Engineer: This site is mostly strands, with greasy and aromatic side chains lying among amides and lysines. How does a binder cover the nonpolar parts without leaving the polar groups short of partners? The target is a putative ABC transporter permease of the FecCD family from Pseudomonadota, possibly a single domain of it, and the binder is a 94-residue minibinder.

Target sequence: MVFKNHGSAVHNGQDCSSGYEFSENLLKNIAIQVKSSNFRKGKDWKAVMGGLPILISIDDEVFLRGVLSGEEKLNKDDVVIADVKLIQTIEQNKIVNNYRAVNVIEHKKSSQICTF

Starting binder: SLELFYGEEPIYDENGNFIAIEPPPIPELLLEIIEAAGNAESEAEIDRVAREIERRYRRELRRLLRGNGVISKDPREIARWLARLGRALRRAQQ

The two are predicted to dock like this:
Amino acid sequence: MVFKNHGSAVHNGQDCSSGYEFSENLLKNIAIQVKSSNFRKGKDWKAVMGGLPILISIDDEVFLRGVLSGEEKLNKDDVVIADVKLIQTIEQNKIVNNYRAVNVIEHKKSSQICTF
Amino acid sequence: SLELFYGEEPIYDENGNFIAIEPPPIPELLLEIIEAAGNAESEAEIDRVAREIERRYRRELRRLLRGNGVISKDPREIARWLARLGRALRRAQQ
């Protein structure tokens, strides 16, 4: 994947215009553990949400700009608490989940969680 | 509030690195109730779908909606979600 950025999802085929979005839900105060990110684009970050590996886009411009400028030191395994929009679409008779962090509330450093 | 996760499957390489997400196909067992939900035109019809999913489809629907502990238990919310899914599947065929 894959995923909506390269994959079979909404962006595959360049504006498929199929428009099969059938559900949108806002999930409040969700903990997202970042596993890898593209700090230059804000798209397709690899993360874990509730034990589930996901791809997620960061749509909070203030937070993303802070990461790009270096003011927000975001490292692997840090936890971000955010409001997450889940958009569900139909692709080839399958349900595809698209996660977007729209409001970052808190950034917890992984080094602050476990110290000796 | 309503929080629904569809049971996507992560794919890992031989070293355990997450590389992709694979959405599973919709179980055939559920297609009949999904179609019925998509044809619902009133709250009364949604209530009928909600009662039917509680009576006949509870176990399979729970598997479809399984997420990381964030799954709606309200049958009406589930029926409305199925209705949106059924309408979307119909549009995808045409």
């Amino acid at each position: 994947m894959v995923f909506k950025n390269h994959g079979s999802a909404v962006h595959n085929g360049q504006d498929c215009s199929s428009g099969y979005e059938f559900s949108e839900n806002l999930l409040k105060n969700i903990a997202i553990q970042v596993k890898s990110s593209n700090f230059r684009k804000g798209k397709d970050w690899k993360a874990v949400m509730g034990g589930l590996p996901i791809l997620i886009s960061i749509d909070d411009e203030v937070f993303l700009r802070g990461v790009l400028s270096g003011e927000e030191k975001l490292n692997k395994d840090d936890v971000v608490i955010a409001d997450v929009k889940l958009i569900q679409t139909i692709e080839q008779n399958k349900i595809v989940n698209n996660y977007r962090a729209v409001n970052v509330i808190e950034h917890k450093k992984s080094s602050q969680i476990c110290t000796f | 509030s309503l929080e629904l996760f569809y049971g996507e499957e992560p794919i890992y390489d031989e070293n355990g690195n997450f590389i992709a997400i694979e959405p599973p196909p919709i179980p055939e067992l559920l297609l009949e109730i999904i179609e019925a939900a998509g044809n619902a035109e009133s709250e009364a019809e949604i209530d009928r779908v909600a009662r039917e999913i509680e009576r006949r489809y509870r176990r399979e629907l729970r598997r479809l909606l399984r997420g990381n502990g964030v799954i709606s238990k309200d049958p009406r919310e589930i029926a409305r979600w199925l209705a949106r899914l059924g309408r979307a599947l119909r549009r995808a065929q045409q």

Analyst: It has to match shape and polarity at once. All the structures and binding outcomes here are computed, and none has been measured.

Engineer: The first trial is N68A/W81L. Binder N68, in helix 3, grazes target L52. Binder W81, in helix 4, lies against target F22, Q88 and I95 and hydrogen-bonds to Q88.

Analyst: Predicted affinity falls sharply, and the binder has no reliable placement, so the start remains the running best. Leucine lacks tryptophan's broad ring and hydrogen-bond donor, a plausible cause, but this trial cannot separate the two swaps.

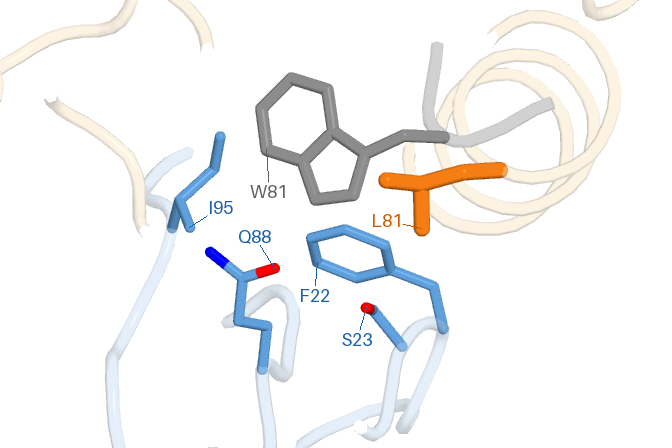
W81L is shown by target F22, S23, Q88 and I95, with the old side chain gray, the new one orange and target residues blue. These views use one predicted model apiece and draw its polar contacts as dashes; the text goes by what most predictions agree on, which may be fewer bonds.

Engineer: What about G67A, in helix 3? The glycine has no consistent contact with the target.

Analyst: It comes out ahead in the prediction and becomes the running best. Alanine brushes target L52 and N97, and the pose shifts, with binder F18 leaving target L55 and binder P23 leaving target K94. Alanine favors a helix more than glycine does, which may matter more than those light contacts.

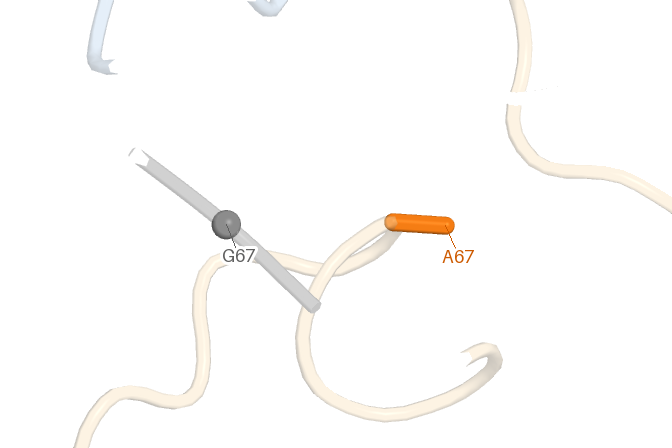
G67A is shown with the old binder laid onto the new pose and no target residue near enough to draw.

Engineer: Next is N68L. In this pose binder N68 sits against target I95, hydrogen-bonds to N97 and makes a backbone hydrogen bond with Q88.

Analyst: The swap is predicted to impair binding severely and is dropped. Leucine keeps the Q88 and I95 contacts, but the N97 bond disappears and the pose moves. Though similar in size, leucine probably cannot replace an amide that pairs with another amide.

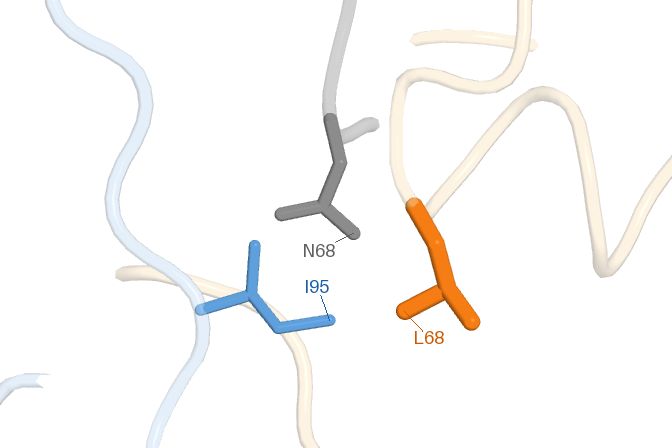
N68L is shown by target I95, with the old binder laid onto the new pose.

Engineer: And I21M? This binder loop residue rests on target P53.

Analyst: That falls behind in the prediction, so isoleucine stays. Methionine only skims P53. As the pose shifts, binder I71 loses target L27, while binder E8, F18 and P23 gain target N97, L55 and K94, respectively. These mixed changes offer no clear explanation.

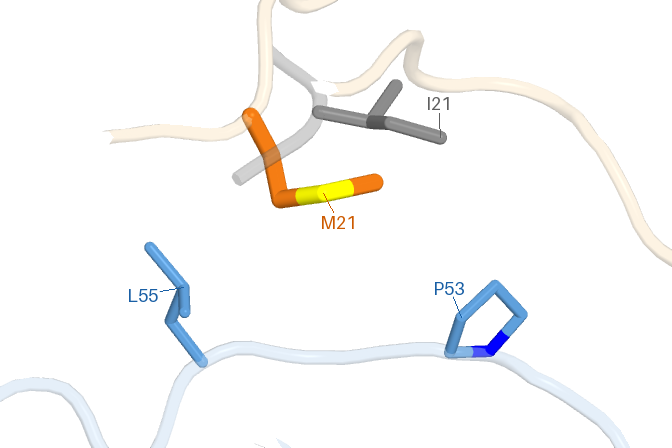
I21M is shown by target P53 and L55, with the old binder laid onto the new pose.

Engineer: In the same loop, P23N replaces a proline in light contact with target I95 and N97.

Analyst: Predicted affinity drops, and proline is retained. Asparagine hydrogen-bonds to the backbone of target I95, but the pose moves, with binder F18 gaining target L55 and binder I71 losing L27. The new bond may not repay the cost of stripping water from a polar side chain.

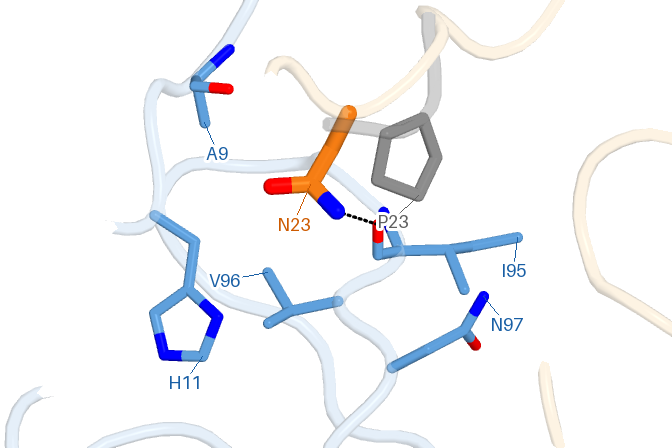
P23N is shown by target A9, H11, I95, V96 and N97, with the old binder laid onto the new pose.

Engineer: R66E reverses a charge in helix 3, where the arginine just reaches target L52.

Analyst: It is predicted to weaken binding and is set aside. Glutamate has the same faint L52 contact, though the pose shifts. A negative charge may be unwelcome here, but the contacts do not show why.

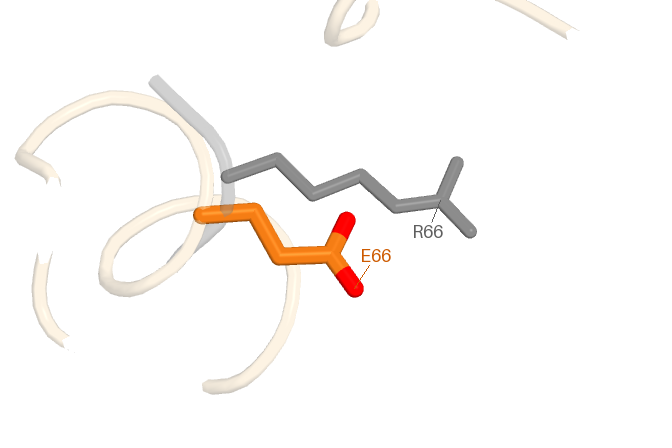
R66E is shown with no target residue near enough to draw.

Engineer: What does A20P/G69N do? Both are in binder loops. A20 grazes target P53 and L55, and G69 grazes target L27, M49, L86 and Y99.

Analyst: The pair is predicted to improve binding and joins G67A in the running best. P20 settles against target L55, N69 hydrogen-bonds to target Y99, and binder F18 gains target A47 and I54. Proline may stiffen its loop while asparagine supplies a polar partner for the tyrosine, but neither can be credited alone.

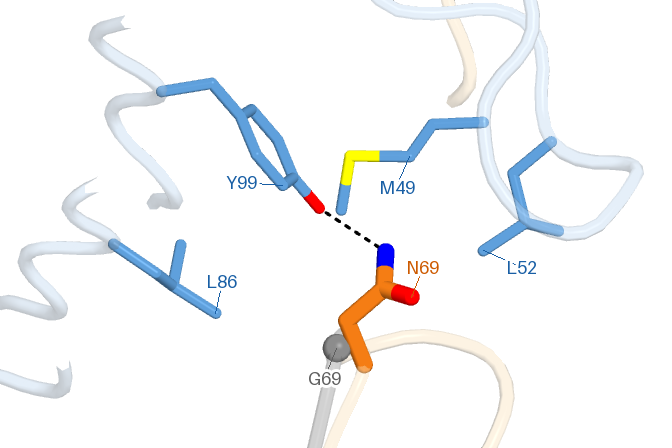
G69N is shown by target M49, L52, L86 and Y99.

Engineer: In helix 4, A88V enlarges an alanine that lies against target F22.

Analyst: Predicted affinity holds level, so alanine stays. Valine keeps F22 and also reaches target Y20 and I90. There seems to be room here, but filling it brings no evident reward.

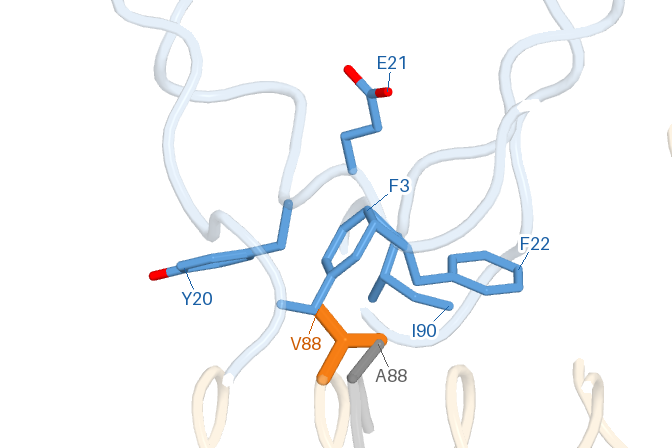
A88V is shown by target F3, Y20, E21, F22 and I90.

Engineer: How about P23V? The proline still brushes target I95 and N97.

Analyst: The prediction is about the same, and the swap is not kept. Valine makes the same light contacts. Taken with asparagine, this suggests that compact nonpolar character matters more than the proline ring itself.

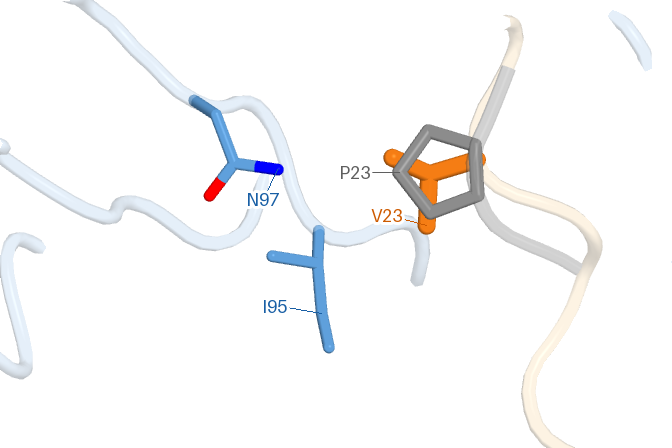
P23V is shown by target I95 and N97.

Engineer: Now W81Q, on its own. The tryptophan covers target F22, Q88 and I95, with its hydrogen bond to Q88.

Analyst: It comes out far behind in the prediction and is discarded. No dependable binding position emerges. Glutamine can donate a hydrogen bond, so the likely missing feature is the large, flat nonpolar ring. That also fits the earlier trial containing W81L.

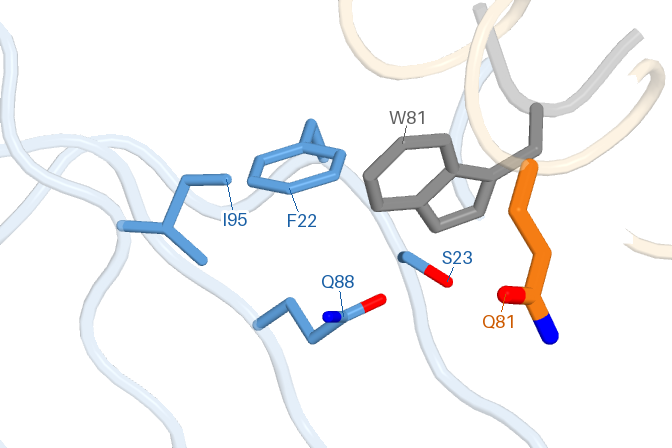
W81Q is shown by target F22, S23, Q88 and I95.

Engineer: L85F is one helical turn along, where leucine nestles among target F22, I90 and I95.

Analyst: Predicted binding weakens, leaving leucine in place. Phenylalanine meets the same residues, and binder L89 gains target N93, but binder I26 loses target I95. The rigid ring probably fits this nonpolar patch less well than leucine does.

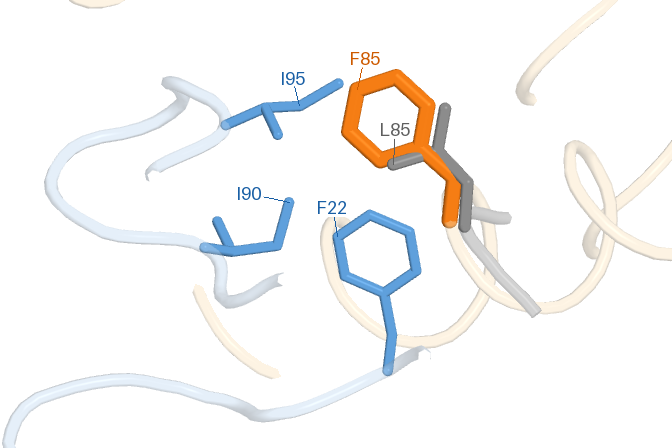
L85F is shown by target F22, I90 and I95.

Engineer: What about I21W? Here isoleucine contacts target L52 and P53, and its backbone hydrogen-bonds to that of P53.

Analyst: There is no real change in predicted affinity, and the running best stands. Tryptophan preserves all those contacts. The pose shifts, bringing binder Y6 and E9 onto target L52 and binder L89 onto N93. The backbone bond may count for more than side-chain bulk.

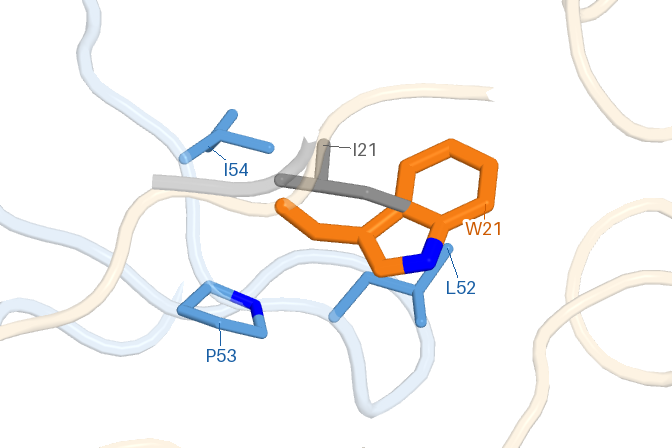
I21W is shown by target L52, P53 and I54.

Engineer: R66M removes the charge from an arginine that now skims target G50 and L52.

Analyst: It draws level in the prediction and is not adopted. Methionine only brushes L52. The positive charge therefore looks dispensable, and the glutamate result more likely reflects adding an acid than losing a base.

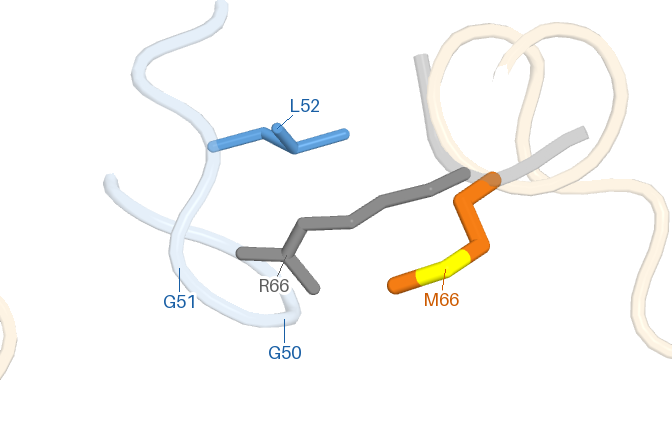
R66M is shown by target G50, G51 and L52.

Engineer: Then comes P24Q, at a binder loop proline with no regular target contact.

Analyst: Predicted affinity rises, and the swap enters the running best. Glutamine makes only glancing contact with target K94 and I95, but neighboring binder P23 now lies against target K94 and V96. Replacing one of several consecutive prolines may free the loop to settle along that strand.

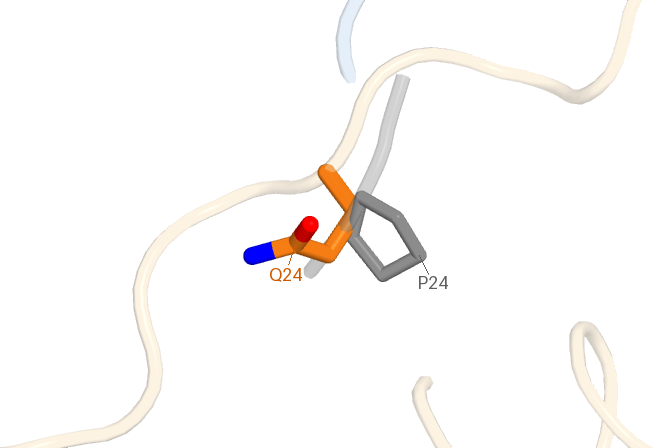
P24Q is shown with no target residue near enough to draw.

Engineer: A67I puts a larger side chain where alanine grazes target L52, N97 and Y99.

Analyst: The prediction hardly moves, so alanine remains. Isoleucine grazes the same residues, and elsewhere binder R91 gains a hydrogen bond to target Y20. Since a poorer helix former does as well as alanine, the earlier gain may come simply from replacing flexible glycine.

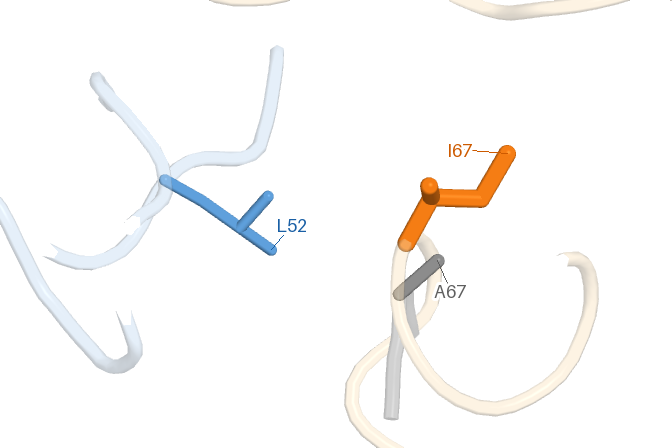
A67I is shown by target L52.

Engineer: And I11Y? This binder loop isoleucine sits against target V48 and P53.

Analyst: Binding is predicted to stay much as it is, and isoleucine is kept. Tyrosine retains both contacts and adds target G51. In the shifted pose, binder I21 meets target L52 and binder Q24 forms a backbone-to-backbone hydrogen bond with target I95. Either side chain apparently covers this patch adequately.

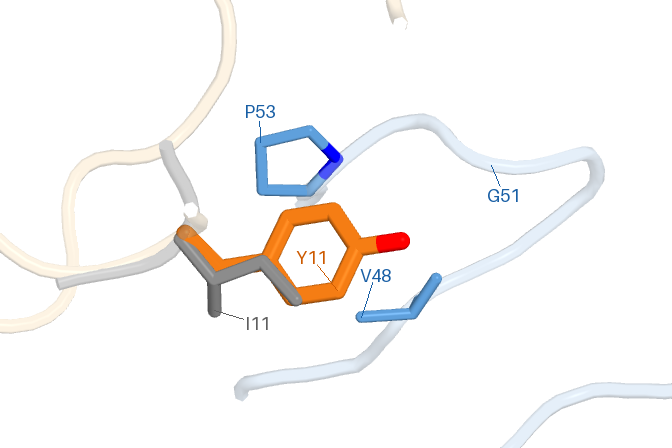
I11Y is shown by target V48, G51 and P53.

Engineer: I21A trims the isoleucine that rests on target P53 and shares a backbone hydrogen bond with it.

Analyst: The two tie in the prediction, and the running best is unchanged. Alanine keeps both the contact and the bond. With tryptophan also tolerated, the backbone seems to do the work. Methionine's setback remains unexplained, though it came in an earlier design without that bond.

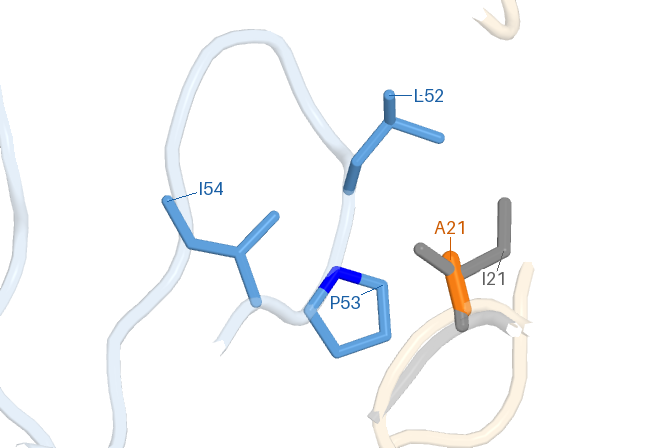
I21A is shown by target L52, P53 and I54.

Engineer: A88M offers a long, flexible side chain where alanine meets target F22.

Analyst: Predicted affinity is essentially unaltered, so this is not carried forward. Methionine reaches target Y20, F22 and I90, while binder R91 loses Y20. As with valine, wider contact does not appear to mean a better fit.

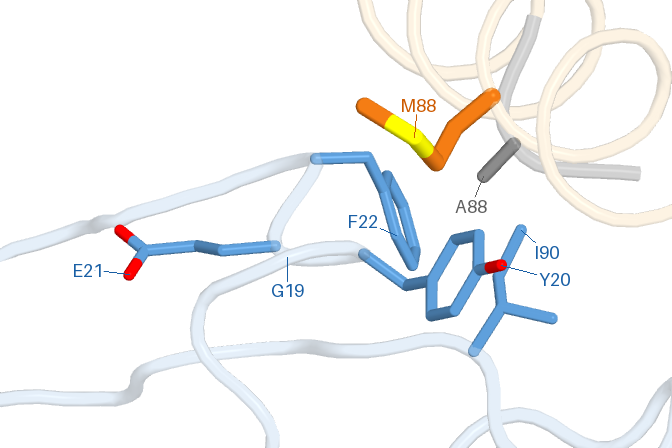
A88M is shown by target G19, Y20, E21, F22 and I90.

Engineer: What happens with L85R, at the leucine among target F22, I90 and I95?

Analyst: Predicted affinity falls steeply, the binder cannot be placed with any certainty, and leucine stays. Arginine would push a long, charged side chain into a nonpolar patch, probably at a heavy cost in lost hydration. Together with phenylalanine, it suggests that both polarity and shape are constrained.

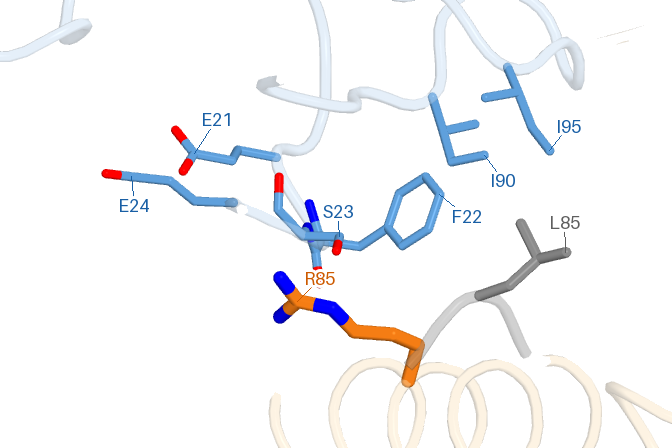
L85R is shown by target E21, F22, S23, E24, I90 and I95, with the variant laid onto the earlier design's pose.

Engineer: Which design is best overall?

Analyst: The one carrying A20P/P24Q/G67A/G69N. It comes out far ahead of the start in the prediction, with a confidently modelled interface.

Final binder: SLELFYGEEPIYDENGNFIPIEPQPIPELLLEIIEAAGNAESEAEIDRVAREIERRYRRELRRLLRANNVISKDPREIARWLARLGRALRRAQQ

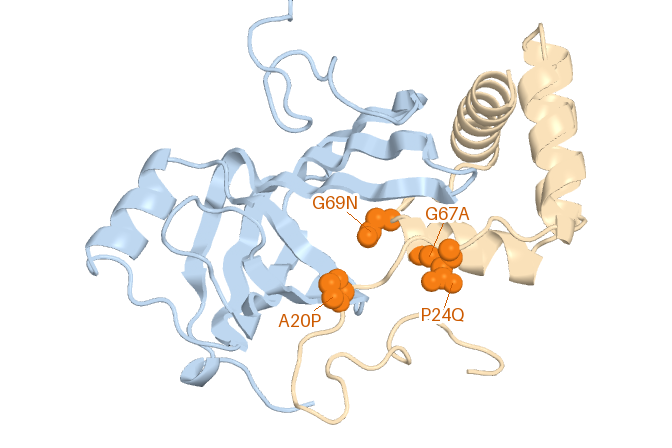
The whole final complex is shown with the target pale blue, the binder pale orange and side chains that differ from the start as orange spheres.

Engineer: So what does this target want from a binder?

Analyst: The predictions favor a helix covering target F22, I90 and I95, with tryptophan at binder 81, also bonding to target Q88, and leucine at 85. They favor asparagine at binder 68, paired with target N97. Binder N69, bonding to target Y99, and P20, against target L55, are supported as a pair.

Along the loop, the favored design has F18 against the target strands, a backbone bond from binder 21 to target P53, and a compact nonpolar residue at 23 followed by glutamine rather than proline. Binder 67 is better as alanine or isoleucine than glycine, while extra bulk at 11, 21 or 88 brings no predicted gain.

The predictions argue most strongly against losing the ring at binder 81, the amide at 68 or the nonpolar character at 85. They also disfavor phenylalanine at 85, glutamate at 66, asparagine at 23 and methionine at 21.